# Designing a minibinder for Arabidopsis At4g26485

How does a small protein grip a surface made mostly of loops, where aromatic rings lie among charged side chains? Covering the rings shelters them from water, but covering a charge is costly unless a suitable partner replaces the water it loses. This is the problem facing a 63-residue minibinder on At4g26485, an uncharacterized protein from Arabidopsis thaliana.

Target sequence: MEISEKWIRHYSSTHKILLVGEGNFSFSLCLASAFGSAMNITATSLDSEDELSIKYMDAVDNINILKRYGCDIQHEVDVHTMSFDNSLSLQRYDRIVFNFPHAGSRFFGRELSSRAIESHKELVRGFLENAKEMLEEDGEIHITHKTTYPFSDWGIKKLGKGEGLKLLKKSKFELSHYPGYITKRGSGGRRSDDYFPVGECSTYMFTQS

Starting binder: MSLFVDSEMSIYEVQMILDYGLEQYFRKNGLDTSDPSFKEIYDAMFDEYEENGSLDIVEFLSR

The predicted pose of the binder on its target:
Amino acid sequence: MEISEKWIRHYSSTHKILLVGEGNFSFSLCLASAFGSAMNITATSLDSEDELSIKYMDAVDNINILKRYGCDIQHEVDVHTMSFDNSLSLQRYDRIVFNFPHAGSRFFGRELSSRAIESHKELVRGFLENAKEMLEEDGEIHITHKTTYPFSDWGIKKLGKGEGLKLLKKSKFELSHYPGYITKRGSGGRRSDDYFPVGECSTYMFTQS
Amino acid sequence: MSLFVDSEMSIYEVQMILDYGLEQYFRKNGLDTSDPSFKEIYDAMFDEYEENGSLDIVEFLSR
Repeated sequence: MEISEKWIRHYSSTHKILLVGEGNFSFSLCLASAFGSAMNITATSLDSEDELSIKYMDAVDNINILKRYGCDIQHEVDVHTMSFDNSLSLQRYDRIVFNFPHAGSRFFGRELSSRAIESHKELVRGFLENAKEMLEEDGEIHITHKTTYPFSDWGIKKLGKGEGLKLLKKSKFELSHYPGYITKRGSGGRRSDDYFPVGECSTYMFTQS
Repeated sequence: MSLFVDSEMSIYEVQMILDYGLEQYFRKNGLDTSDPSFKEIYDAMFDEYEENGSLDIVEFLSR
């Protein structure tokens, strides 16, 4: 019996894929559904299993489905240290993906916006620093991020360049290309499970130079 | 969709909703989101949000 490769946008069923910063795990589930398998997918969140159940109504159900697809699920994965985690770093990945990174949000009301942006940029920088050590030959690091002000001030391309990475491609992100992906705010409060309104976004695809 | 921000939202959530609402307004009116007026209007919305603790984006943009 011949095993057929499946594709959804930039991701193949034959890619070893590391997903970091998952919220409700619906992106991971979208890929698994498109492939008919999650045997090559490692899906991770910073949140503990208990935090996920509080933050997101559908996360536990999605994780259970992912496990039936053969997915490796890891909780409490910090992008700043993930390259030192033997459960993750003993293999290399063809795609390392972080959709809509943000440093979490405990700030309410009139918090200093510049301090928040620098925290987000520091998260992205730390992600890129760790992810570049975990790539397969010709592997790619993907960040999906909004491209309008004030999100354009994060400077995703510049952050990648600062880590010695080359921006291979910047592709327009369309949520409709990922059936079942439901973007959530992930704010840490009662609104964590609210929809994140997707506007103008791009996927930044970096390679090791 | 309701385009409203309040003081219970994180700064990230406020930025996200303000940006999205303004983005929709620009596209509906054939305006380019890279135009400097985008930042100017965004900052005015954020300033009013900061002053009042809330903002109705559709109402603001209709003025």

Every structure and binding outcome here is computed rather than measured. Each round edits the running best and is judged against it.

## Round 1: E23Y

Does E23Y, in the binder's first helix, make a better binder? Yes, the prediction says it does.

The glutamate forms a salt bridge with target K146 and a hydrogen bond to the backbone of target E200, but it also sits near E200's negative charge. Tyrosine gives up both bonds and rests against target G199 and E200. Elsewhere, binder I11 gains a backbone hydrogen bond with target F107, while binder R27 loses its salt bridge to E200. In this setting, relief from charge repulsion may outweigh the lost bonds. E23Y is carried forward.

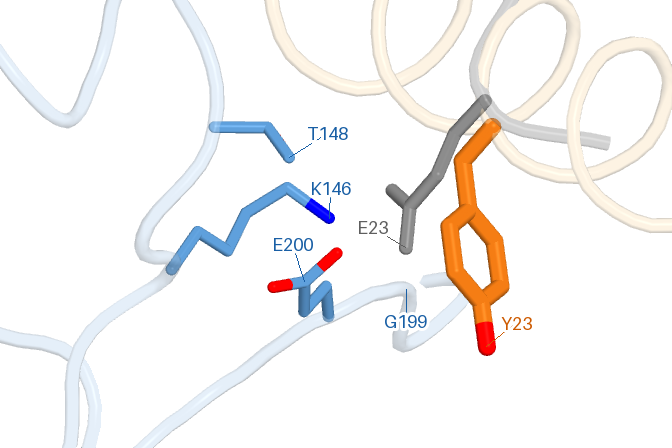
E23Y, with the old side chain in gray, the new one in orange, and target K146, T148, G199 and E200 in blue. Only one of the repeated predictions is pictured each time, with dashes for its possible hydrogen bonds; the discussion ignores those that don't recur across predictions.

## Round 2: Y23E, F38Y, Y42F

Is Y23E, together with F38Y and Y42F in the second helix, bad news for binding? Yes, predicted binding suffers.

Binder E23 recovers its salt bridge to target K146, along with its uneasy closeness to target E200. The ring at binder position 38 keeps target T148 but loses Y149, while binder F42 touches target Y149 and P150 as the tyrosine did. The whole binder shifts, and its backbone bond to target F107 disappears. We cannot assign the loss to any one edit, and none is kept.

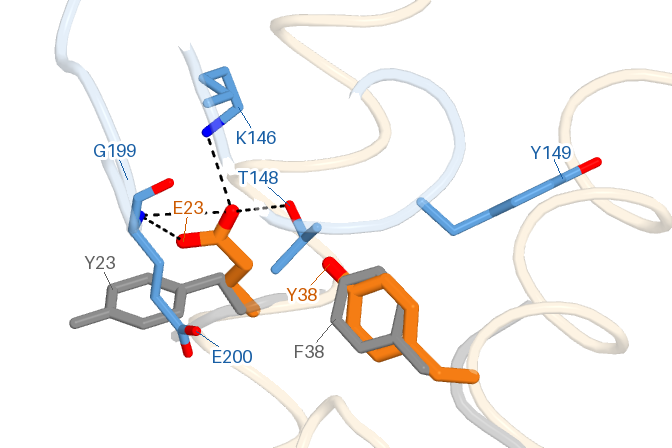
Y23E and F38Y beside target K146, T148, Y149, G199 and E200.

## Round 3: S7R, I11L, E51R

Tighter or looser binding after S7R, I11L and E51R? Tighter, as modelled.

At binder position 11, in the first helix, leucine loses the backbone bond to target F107 but still leans on that residue, and now reaches target S113. Binder loop position 7 only grazes target F108 before and after, and position 51 in the second helix has no lasting contact either way. A better fit for leucine is a tempting explanation, but the arginines also make the binder less negative, and these effects cannot be separated. All three edits join the running best.

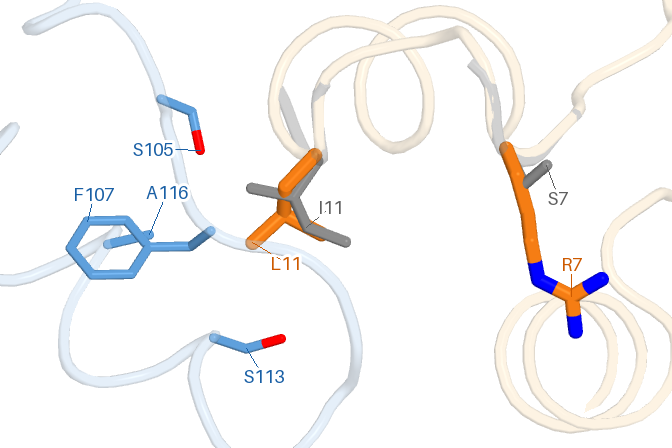
I11L and S7R with target S105, F107, S113 and A116.

## Round 4: M9L, Q15E, Y23E

Would you call M9L, Q15E and Y23E favourable or unfavourable for binding? Strongly unfavourable, by prediction.

In the running best, the binder's loop residue M9 lies against target R191, its Q15 against target P150 and F151, and its Y23 against target G199 and E200. The edited binder cannot be placed reliably, so we have no new contacts to interpret. A charge at position 15 might be costly beside nonpolar rings, but that is a guess about one edit among three. The set is dropped.

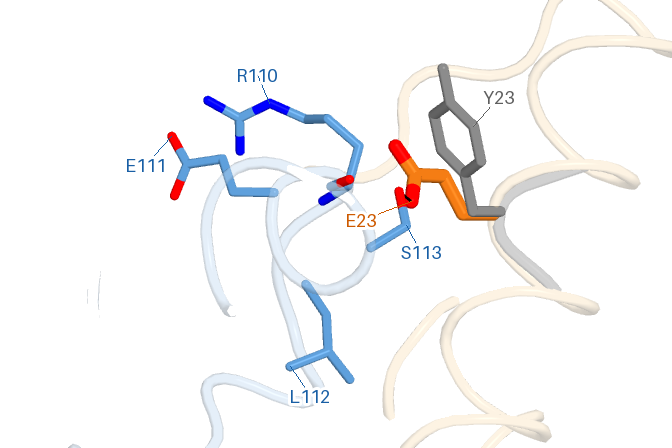
Y23E, with the old binder laid onto the new pose, and target R110, E111, L112 and S113.

## Round 5: D19Y

Does D19Y, in the first helix, improve this binder? No, it is predicted to be a far worse one.

Binder D19 makes a salt bridge with target K146, hydrogen-bonds to target T148 and touches target F151. With tyrosine there, no trustworthy binding arrangement emerges. The likely reading is that this spot suits a short polar side chain and has little room for a large ring. The running best stands.

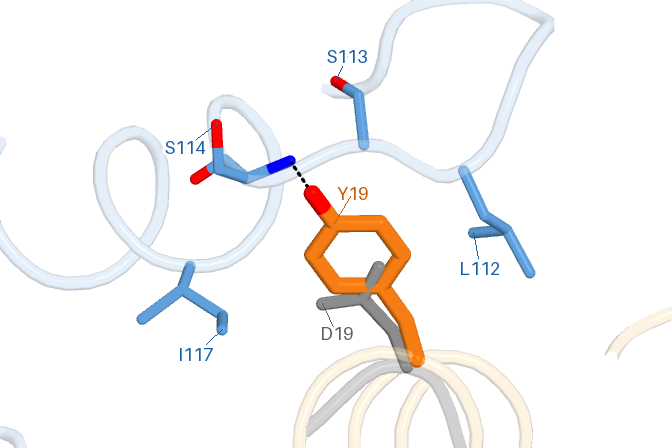
D19Y, with the old binder overlaid on the new pose, and target L112, S113, S114 and I117.

## Round 6: D43F

Frankly, does D43F in the second helix spell trouble for binding? Yes, computed binding suffers badly.

Pairing a phenylalanine with target Y149 sounds attractive, and the two do touch. But the aspartate already touches Y149 and also hydrogen-bonds to it, which a phenylalanine side chain cannot do. Binder F38 loses Y149 too, and binder D47 loses its salt bridge to target R110. New contacts with target F107 and R185 apparently fail to repay the disturbed polar network. D43 stays.

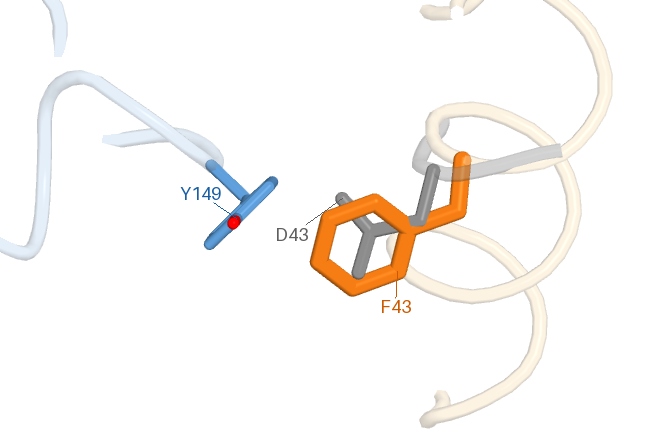
D43F next to target Y149.

## Round 7: D19T, Y23E, F38Y

Is the grip tighter or looser with D19T, Y23E and F38Y? The prediction is tighter.

Binder T19 replaces the salt bridge to target K146 with a hydrogen bond and stays against target F151. Binder E23 bridges to K146 and hydrogen-bonds to target T148 and the E200 backbone. Binder Y38 adds hydrogen bonds to T148 and the backbone of target Y149.

Why do two edits from round 2 fare differently now? Perhaps removing the charge at position 19 lets E23 pair with K146 amid less crowding by other acids. But the binder also retains Y42 this time, so the credit belongs to the combination. All three edits go forward.

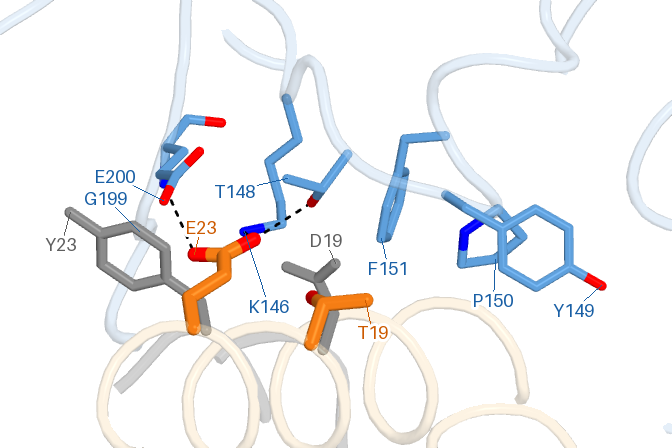
D19T and Y23E among target K146, T148, Y149, P150, F151, G199 and E200.

## Round 8: I17D

Is I17D, in the first helix, favourable or unfavourable? Favourable for predicted binding.

The isoleucine rests on target F196, whereas aspartate forms a salt bridge with target R185. Binder Y12 picks up contact with F196, so that ring still has a partner, although binder Q15 slips off target P150. The gain plausibly comes from answering a positive charge while keeping the aromatic surface covered. I17D enters the running best.

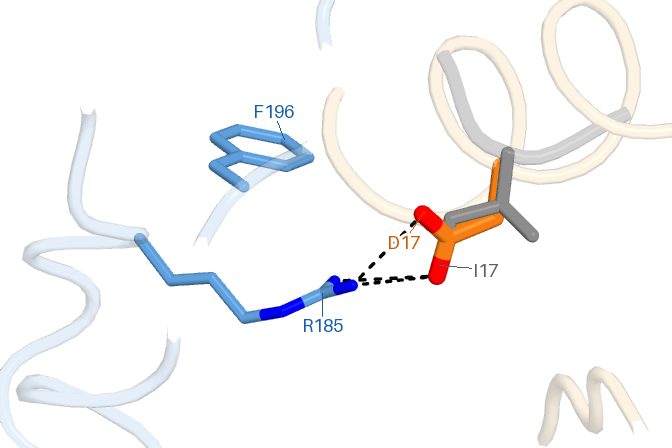
I17D with target R185 and F196.

## Round 9: Y42D

Do we get a better binder from Y42D, in the second helix? No, the modelled result is a worse one.

Binder Y42 spans target Y149 and P150, while the shorter aspartate reaches only Y149. Binder Y38 also loses its hydrogen bond to the Y149 backbone. Aromatic rings sit well against proline, and a small charged group is probably a poor substitute, despite new contacts with target F107 and S187 elsewhere. Y42 is retained.

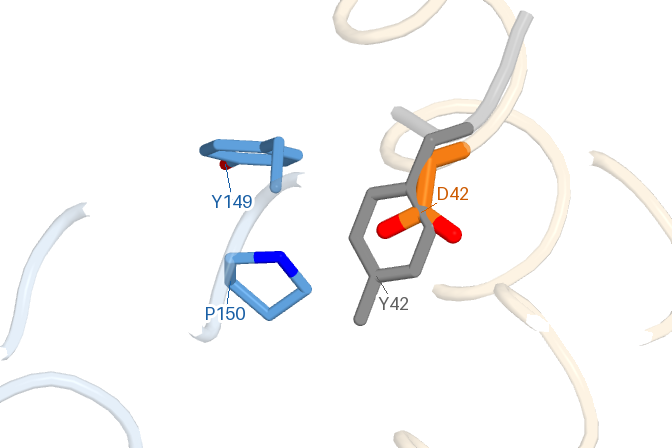
Y42D beside target Y149 and P150.

## Round 10: F46M

Is F46M, in the second helix, bad news for binding? No, the computed news is neutral.

Binder F46 merely brushes target R110 and S113, and methionine makes no persistent contact. Binder S10 gains a contact with target S105, and binder L11 a backbone bond with target F107, without evident benefit. The ring seems to contribute little that could be lost. The running best is unchanged.

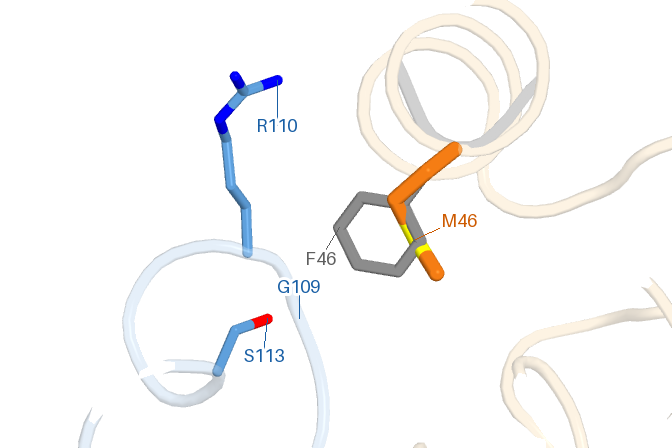
F46M with target G109, R110 and S113.

## Round 11: F46L

Tighter or looser after F46L? Neither, really, in the prediction.

Leucine likewise gives up the ring's faint touch on target R110 and S113. Hydrogen bonds appear elsewhere, from binder S2 to target R191 and from binder E13 to target S187, yet the outcome hardly moves. Position 46 appears to be peripheral and tolerant, at least of these nonpolar side chains. F46 remains.

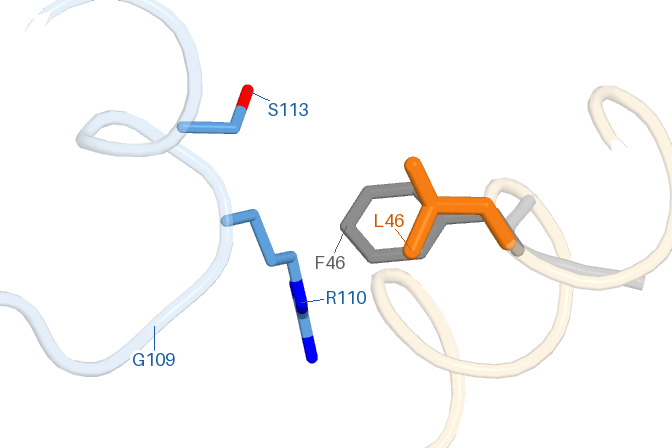
F46L with target G109, R110 and S113.

## Round 12: S10L

Is S10L, in the loop before the first helix, favourable or unfavourable? Neither; predicted binding looks about the same.

Serine scarcely reaches target S105, while leucine lies against target S105, R106 and S187. Backbone hydrogen bonds also appear from binder F4 to target R191 and from binder L11 to S105. Why does extra contact earn nothing? Possibly these polar neighbours offer leucine little hydrophobic reward. The edit is not kept.

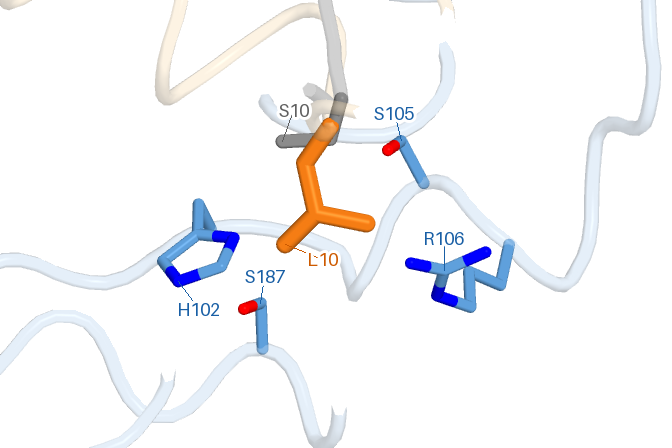
S10L among target H102, S105, R106 and S187.

## Round 13: Y12T, Y38L, F46S

Do Y12T, Y38L and F46S make a better binder? No, a much worse one is predicted.

Binder Y12, in the first helix, nestles among target H102, F151, W154 and F196. Threonine keeps H102 and hydrogen-bonds to target S105 and H120, but loses the rest of that aromatic cluster. Binder L38 still touches target T148 and Y149, without the bond to the Y149 backbone, and binder S46 has no stable contact. Losing the ring at position 12 is the leading suspect, though it is not tested alone. All three edits are discarded.

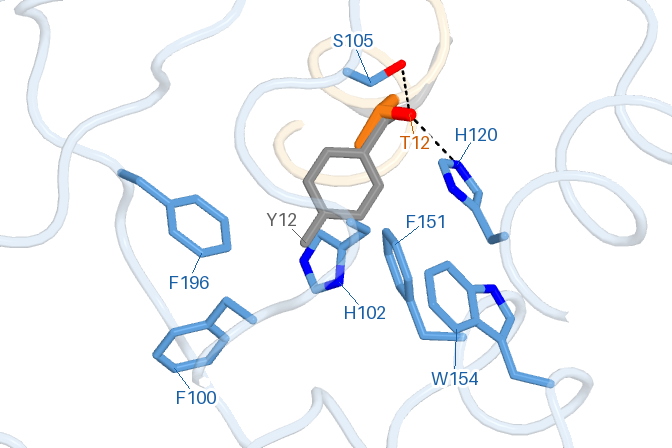
Y12T with target F100, H102, S105, H120, F151, W154 and F196.

## Round 14: T19S

Should we expect T19S, in the first helix, to hurt binding? No, it comes out neutral in the prediction.

Threonine hydrogen-bonds to target K146 and serine to target T148, and both touch target F151. Binder Y38 loses its bond to the backbone of target Y149 with no clear penalty. Beside the tyrosine of round 5, this suggests that being small and polar matters more here than the exact bonding partner. The running best keeps T19.

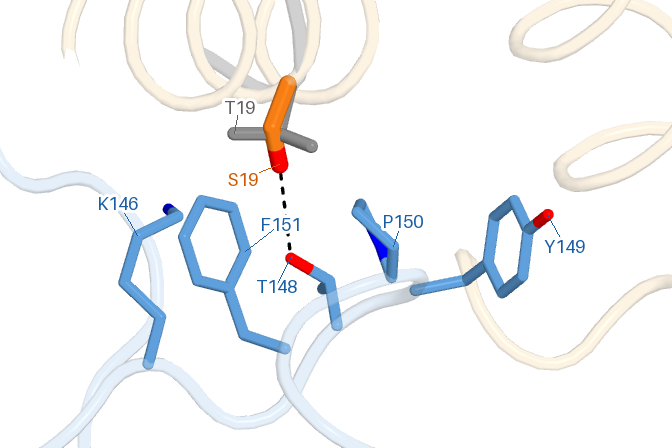
T19S beside target K146, T148, Y149, P150 and F151.

## Round 15: Y12N, E23H, D43Y

Tighter or looser binding after Y12N, E23H and D43Y? Far looser, as computed.

These edits remove the binder's ring from the target's aromatic cluster, its acid from beside target K146, and the aspartate that now bonds to target R110 and Y149. No dependable placement is found for the new binder. Disturbing several anchors at once could explain that, but their separate costs are unknown. The running best stands.

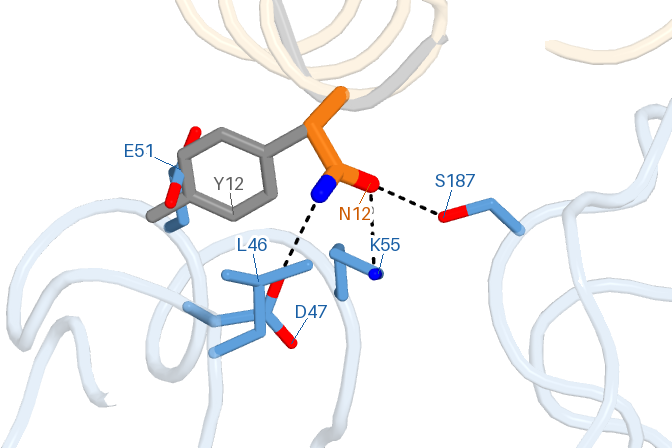
Y12N, with the old binder superimposed on the new pose, and target L46, D47, E51, K55 and S187.

## What this target wants

The overall best is the design from round 8, predicted to bind far better than the start. It carries S7R, I11L, I17D, D19T, F38Y and E51R, with position 23 back at its original glutamate.

Final binder: MSLFVDREMSLYEVQMDLTYGLEQYFRKNGLDTSDPSYKEIYDAMFDEYERNGSLDIVEFLSR

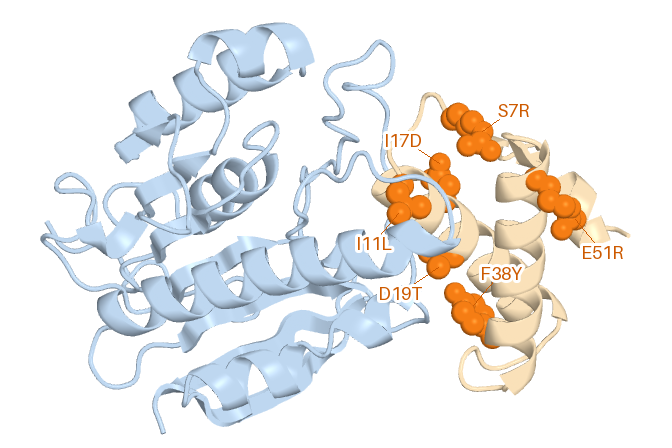
The whole final complex, with the target pale blue, the binder pale orange and the side chains that differ from the start as orange spheres.

The predictions favour a first helix that covers the target's rings: binder Y12 among target H102, F151, W154 and F196, binder M16 against F151 and F196, and binder L11 on target F107. Around these, they favour acids facing positive charges, with binder E13 and D17 at target R185 and binder E23 at target K146. Position 23 appears to depend on its neighbours, since tyrosine does better alongside binder D19, while glutamate succeeds in combination with T19 and Y38. Position 19 seems best kept small and polar.

On the second helix, the predictions favour aromatic side chains at binder positions 38 and 42, against target T148, Y149 and P150. They also favour aspartate at 43, bonding to target Y149 and R110, with binder D47 sharing that arginine.

They argue against a bulky ring at binder position 19 or 43, against aspartate at 42 and, less certainly, against shrinking Y12. The nonpolar swaps tried at positions 10 and 46 leave predicted binding about where it is, even when they add contacts.